The starting design is a 112-residue nanobody directed at an Fe-S oxidoreductase from Actinomycetota, and it has no reliably predicted position on that target. Nothing here is measured: the structures and all effects on binding are computed.

Target sequence: MGRLARLAWASPTSLVGILLLPFFRKRWVTRGIILAEGASWPRRLGWKYRAITFGHIVLALEELDEKTLAHELEHVRQYEKAGILYVPLYLLASLRAVLKGGHYYRDNSFEVAARRAAGSAGRRA

Starting nanobody: EVQLVESGGGLVQAGGSLRLSCVASGITISDDFMAWYRQPPGNERDWVATITPDRLRYADSVKGRFTVSRDNAKNTLYLQMNSLEPEDTATYYCWDLQENIWGQGTLVTVSS

Here is the predicted structure of the unmutated complex.
């Protein structure tokens, strides 16, 4: 099965990432992941984040450091485990965080796990 | 089973050179995002260098002295360390960011 077919099979969220690829300056493929870097237009629209992951597609506004890359790669691993259920489970994790008095993003269990994956690189990296 | 095994460490005089190897088994690393880190005695791990499919990055403290390379035929990542200083003494680790696995490390000791 070709690389594109695997990405399309994985999730409707990968399709969103694929449709956004032309709007980034640089793209490459490694081991079933597409990484796109280089866009300024999302910040002009109020986007605050350095990167976001849609299934197997990682979109970055600028060149990623190792911690940010490890963070996004954990989201890819989470997506590979949950498949089409990833988005509902992510939203439920955000709801659970808010119900416990926490932040919908920072305290989301998927985001906590991604920050832990990034933290394996050690402090001061 | 997926493993990374570092080798090539040892004792070397200041100004000397060593080449570290990180041999991967159970996966092919040819296009993986890989990094070298080091842990000086009694300190936390410090980033040394990163190789991606399209670029190489080095910490300022090693830039110009260390070179990362990859031999796809041997499934091996290398760290060439030149002009070694006592401050380079540490256990050196390789990291495959895509698999999130680390090697066990190889000790480098630089004597003055």
């Amino acid at each position: 099965m070709g690389r594109l077919a695997r990405l399309a099979w994985a999730s409707p969220t990968s399709l969103v990432g694929i449709l956004l690829l032309p709007f980034f300056r640089k793209r490459w493929v490694t081991r079933g992941i597409i990484l796109a870097e280089g866009a300024s237009w999302p910040r002009r629209l109020g986007w605050k984040y350095r990167a976001i992951t849609f299934g197997h597609i990682v979109l970055a506004l600028e060149e990623l450091d190792e911690k940010t890359l490890a963070h996004e790669l954990e989201h890819v691993r989470q997506y590979e485990k949950a498949g089409i259920l990833y988005v509902p489970l992510y939203l439920l994790a955000s709801l659970r965080a808010v119900l416990k008095g926490g932040h919908y993003y920072r305290d989301n269990s998927f985001e906590v796990a991604a920050r832990r994956a990034a933290g394996s690189a050690g402090r001061r990296a | 089973e997926v493993q990374l095994v570092e080798s090539g460490g040892g004792l070397v005089q200041a100004g000397g050179s060593l080449r570290l190897s990180c041999v991967a088994s159970g996966i092919t690393i040819s296009d993986d995002f890989m990094a070298w880190y080091r842990q000086p005695p009694g300190n936390e791990r410090d980033w040394v260098a990163t190789i991606t499919p399209d670029r190489l990055r080095y910490a300022d403290s090693v830039k110009g002295r260390f070179t990362v390379s990859r031999d796809n035929a041997k499934n091996t990542l290398y760290l060439q360390m030149n002009s070694l200083e006592p401050e380079d003494t540490a256990t050196y680790y390789c990291w495959d960011l895509q698999e999130n696995i680390w090697g066990q490390g190889t000790l480098v000791t630089v004597s003055s």

Residues are numbered sequentially along each chain, without an antibody numbering scheme. Every change is in the binder, and each mutant is built from and compared with the reference, the best design so far.

After R57L in CDR2, how well does the nanobody bind?

Prediction: Probably less well than before. A positive side chain becomes a hydrophobic one, but neither design is placed reliably enough for contacts to explain the decline. The starting design remains the reference.

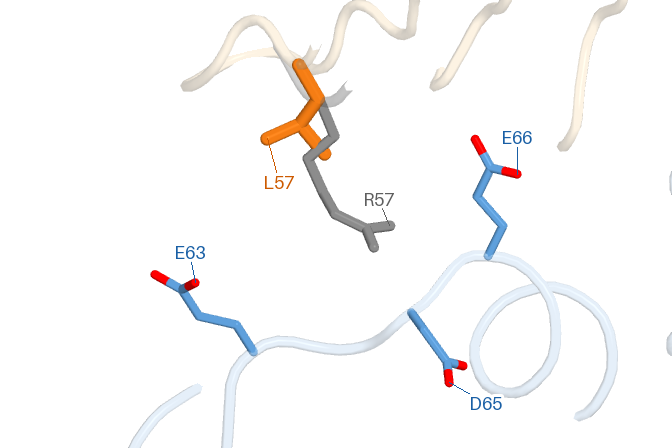
R57L near target E63, D65 and E66, with the old side chain gray, the new one orange and target residues blue. Only one of the repeated predictions is pictured each time, with dashes for its possible hydrogen bonds; the discussion ignores those that don't recur across predictions.

Would F33E in CDR1 with D96N in CDR3 hurt binding?

Prediction: Yes, they are expected to hurt. An aromatic ring gives way to an acid, and an aspartate loses its charge. With no dependable pose, the cause is unclear, and both changes are dropped.

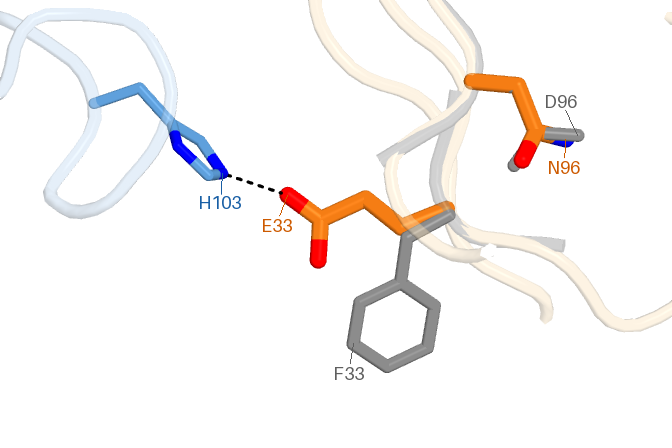
F33E and D96N with target H103, the old binder overlaid on the new pose.

Does a mutant with R55L in CDR2 and D96N and L97Q in CDR3 bind less or more tightly than the reference?

Prediction: Less tightly. Binder positions 55 and 96 become neutral and position 97 becomes polar. The placement stays uncertain, so no contact accounts for the result. None of the changes is kept.

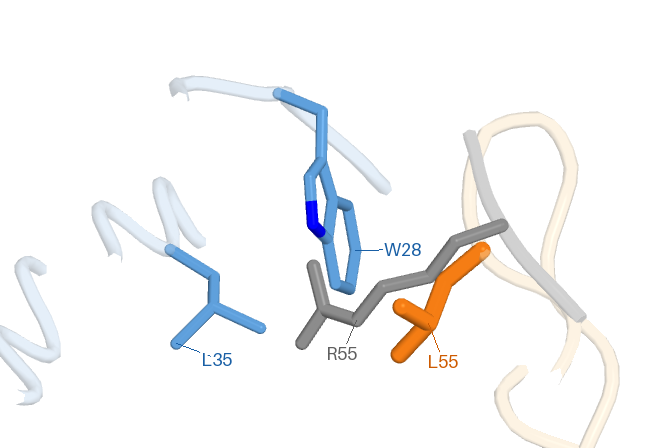
R55L with target W28 and L35, the old binder overlaid on the new pose.

Is P53V in CDR2 a reason to worry about binding?

Prediction: No, it should enhance binding. The nanobody now takes a credible pose, although its V53 only grazes target V29. So slight a contact explains little; replacing the rigid proline may instead let the loop present its other residues better. This mutant becomes the reference.

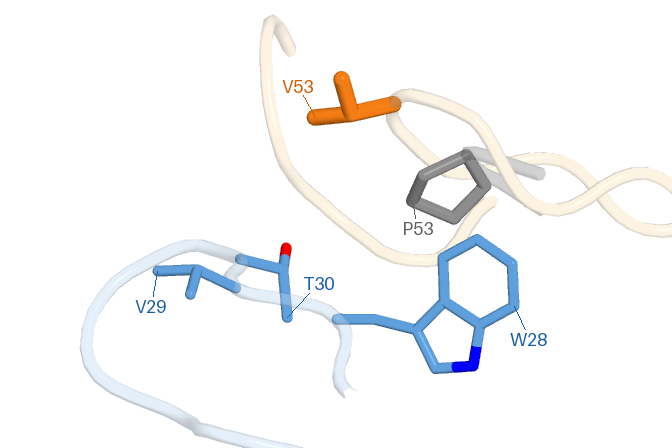
P53V near target W28, V29 and T30.

How well does the nanobody bind after R57K?

Prediction: Probably less well. In the reference, binder R57 lies against target E63 and forms salt bridges with E63 and E66. Lysine keeps the charge, yet the pose becomes uncertain, suggesting that arginine's reach and broad hydrogen-bonding head matter at this acidic patch. The arginine stays.

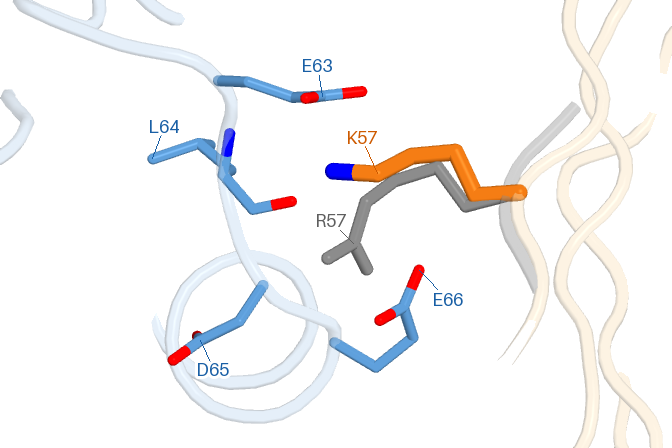
R57K overlaid on the earlier pose, with target E63, L64, D65 and E66.

Would Q98V in CDR3 weaken the nanobody's hold?

Prediction: No, it likely has no real effect. Binder Q98 hydrogen-bonds to target T30 and the R31 backbone, touches target I33, and bonds through its own backbone to target R77. Valine simply rests against target T30 and R31.

The pose shifts: binder I27 meets target R31, binder F33 meets target W28, and binder D54 trades target W28 for a salt bridge with K26. Binder R55 leaves target W28 and L35. Gains and losses may cancel, and the reference keeps Q98.

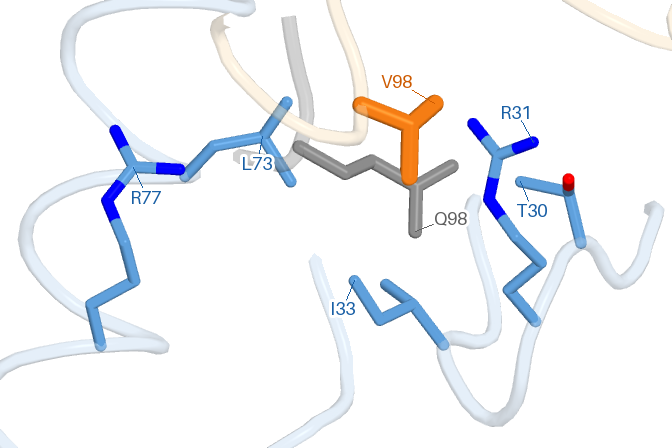
Q98V with target T30, R31, I33, L73 and R77.

Does R57H with W95L in CDR3 make binding weaker or stronger?

Prediction: Much weaker. The binder gives up both the arginine paired with target E63 and E66 and the tryptophan covering target A70 and A121, and no reliable pose remains. Small helical alanines plausibly leave room for a broad ring, but either change could be responsible. Neither is kept.

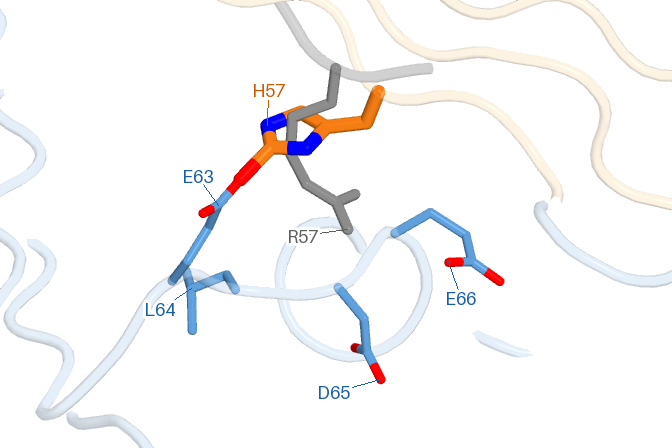
R57H with target E63, L64, D65 and E66.

Is combining R57H, W95V and L97Y cause for concern?

Prediction: Yes, binding is expected to worsen greatly. Besides replacing the same arginine and tryptophan, this mutant puts a bulky tyrosine where binder L97 nestles against target L69 and L73. It cannot be placed with confidence, and the effects cannot be separated. The reference stands.

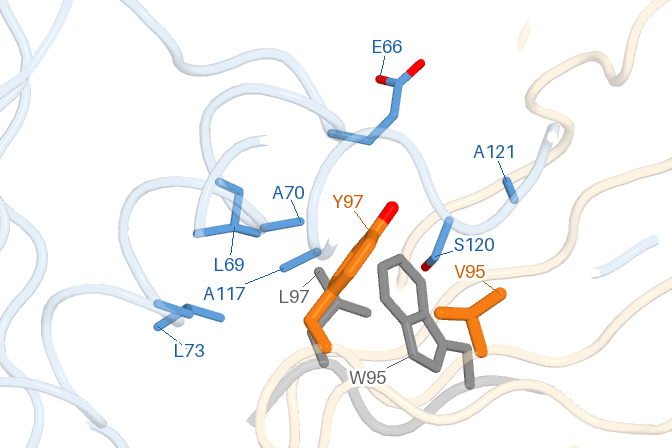
L97Y and W95V with target E66, L69, A70, L73, A117, S120 and A121.

After Q98Y, how does binding compare?

Prediction: It is probably better than before. Tyrosine gives up glutamine's hydrogen bonds to target T30 and R31, but lies against target R31, I33, L73 and R77, hydrogen-bonds to E80 and retains the backbone bond to R77. Binder D31 gains a bond to the target R31 backbone, and binder F33 reaches target I33 and L73. The ring seems to fill this area more fully than glutamine or valine. Q98Y joins P53V in the reference.

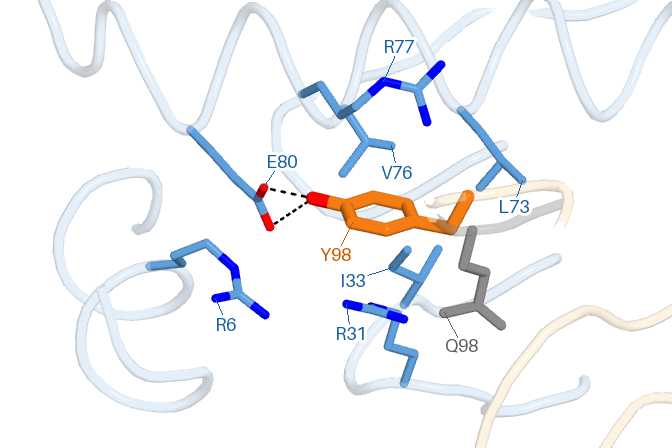
Q98Y with target R31, I33, L73, R77 and E80.

Would L97I harm binding?

Prediction: No, it likely makes little difference. Binder L97, now touching target E66 and L69, becomes an isoleucine touching A70 and L73 on the same helix. Binder D31 loses a salt bridge with target R3 and its bond to the target R31 backbone. One aliphatic contact apparently substitutes for another, and leucine stays.

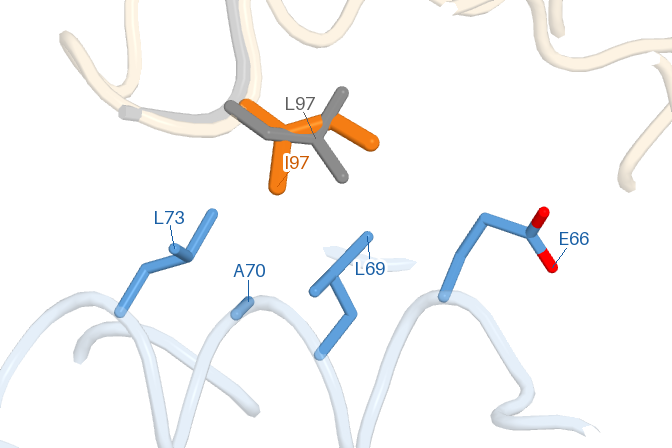
L97I with target E66, L69, A70 and L73.

Does the mutant carrying F33I, D54E and Y98V bind less or more tightly than the reference?

Prediction: More tightly. At binder position 33, isoleucine keeps target T30 and L69, leaves target I33, L35 and L73, and adds W28. In CDR2, the longer E54 still touches target W28 and also reaches K26, forming a salt bridge. Binder V98 retains only the backbone bond to target R77.

Binder T52 and V53 move from target T30 to W28, while binder D31 exchanges its bond to the target R31 backbone for one from its own backbone to T30. A closer fit along the target strand may outweigh the lost tyrosine contacts, though no single change can take the credit. All three are carried forward.

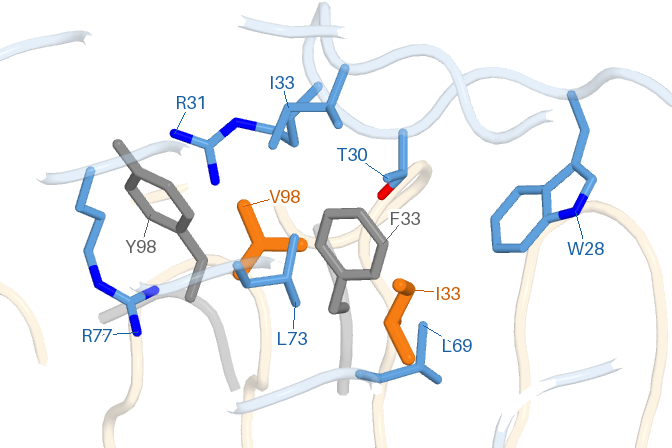
Y98V and F33I with target W28, T30, R31, I33, L69, L73 and R77.

Should D31N, T50S and R55L together raise fears for binding?

Prediction: Yes, binding should fall sharply. In the reference, binder D31 bonds through its backbone to target T30, and binder T50 touches and hydrogen-bonds to target E66. Binder R55 forms salt bridges with target E37 and E63, despite the nearby positive K26. The mutant has no trustworthy pose. Losing those bridges is a plausible but unisolated cause, and all three changes are discarded.

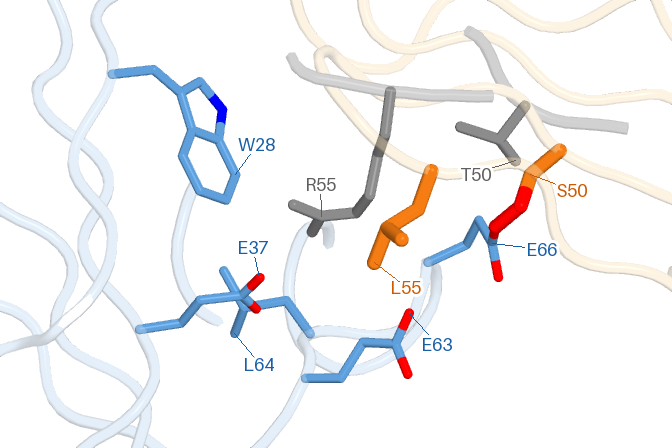
R55L and T50S with target W28, E37, E63, L64 and E66.

With E54S in CDR2 and N100Q in CDR3, how well does the nanobody bind?

Prediction: Probably less well than before. Binder S54 still touches target W28, but offers K26 a hydrogen bond in place of a salt bridge. Binder Q100, like the asparagine, only skims the target near R77 and A117. Binder D31 and R55 gain bonds to the target backbone, while binder W95 and W102 lose target A70 and A121, respectively. The lost charge pair or packing may be the cost. Neither change is kept.

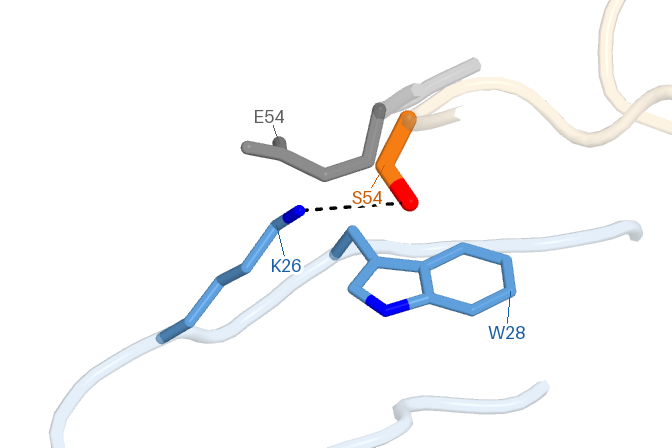
E54S with target K26 and W28.

Would T52N in CDR2 hurt the nanobody's hold?

Prediction: Yes, it is expected to. Both side chains rest against target W28. Binder D31 even gains contact with target R31, and binder R57 a salt bridge with target E63, so the contacts do not explain the decline. Threonine stays.

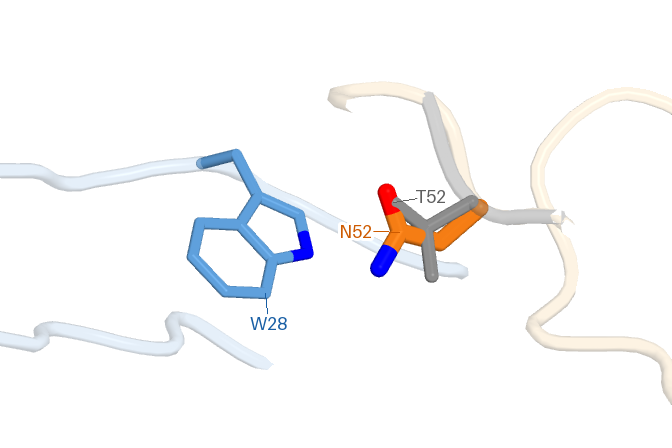
T52N beside target W28.

Do D32Q and M34I in CDR1 make binding weaker or stronger?

Prediction: Stronger. Binder D32 lies against target R31 in a salt bridge, whereas glutamine merely brushes T30 and R31. Binder position 34 has no steady target contact either way. Binder D31 gains a backbone-to-backbone bond with target R31, and binder W95 reaches target S120. Binder I33, V53 and W102 lose target L69, W28 and A121, respectively. These exchanges offer no clear explanation, though the loop may settle more favorably. Both changes are kept.

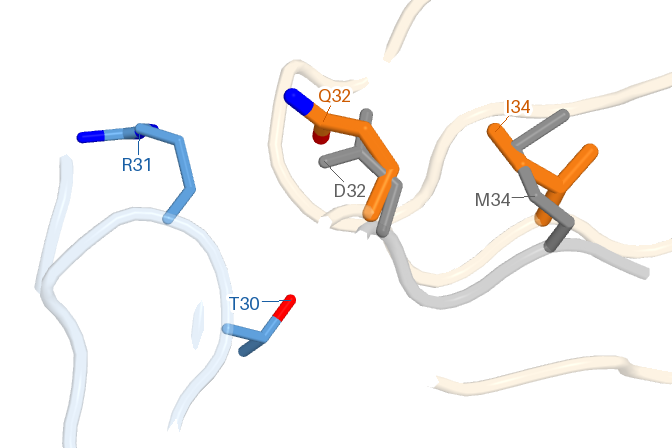
D32Q and M34I with target T30 and R31.

Is there reason to worry about R57T with L97Q?

Prediction: Yes, binding is expected to be far worse. Threonine cannot reproduce binder R57's salt bridge with target E66, and glutamine puts a polar group where binder L97 meets target E66 and L69. The pose becomes uncertain, possibly through either loss, and the reference is unchanged.

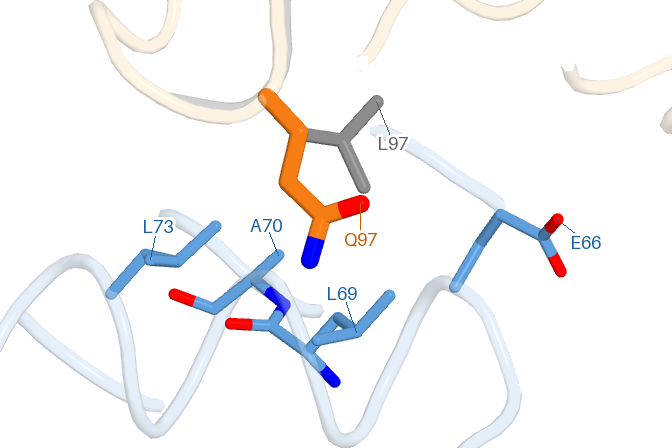
L97Q overlaid on the earlier pose, with target E66, L69, A70 and L73.

The best design overall carries D32Q, F33I, M34I, P53V, D54E and Q98V. It has a confidently modelled interface and is predicted to bind far better than the start.

Final nanobody: EVQLVESGGGLVQAGGSLRLSCVASGITISDQIIAWYRQPPGNERDWVATITVERLRYADSVKGRFTVSRDNAKNTLYLQMNSLEPEDTATYYCWDLVENIWGQGTLVTVSS

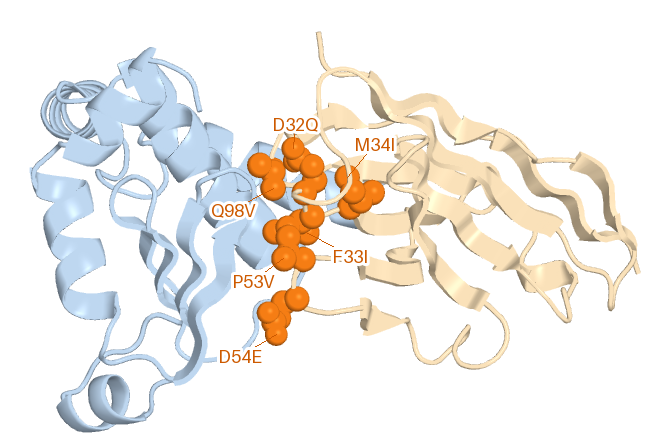
The final complex, with the target pale blue, the binder pale orange and side chains that differ from the start as orange spheres.

The predictions favor a binder that complements the target's charges. Binder R55 pairs with target E37 and E63, and binder R57 with target E66, which also takes hydrogen bonds from binder W47 and T50. Binder E54 meets target K26 and, with binder I33 and T52, lies against target W28. At binder position 53, valine is favored over proline.

The target's helices suit hydrophobic side chains: binder W95 covers target A70, S120 and A121, helped by the binder's framework Y37 and W102, while binder position 97 accepts leucine or isoleucine. The backbones of binder L97 and V98 bond to target R77, and target R31 is held by the binder's D31 backbone, V98 and a salt bridge from E99. At binder position 98, tyrosine helps alone and valine is neutral alone; the binder's Q32, I33, I34 and E54 are favored as parts of combinations.

The predictions argue against replacing binder R57, even with lysine, and against T52N. They also disfavor combinations that remove the charge at binder position 54 or 55, shrink W95, or put glutamine or tyrosine at position 97.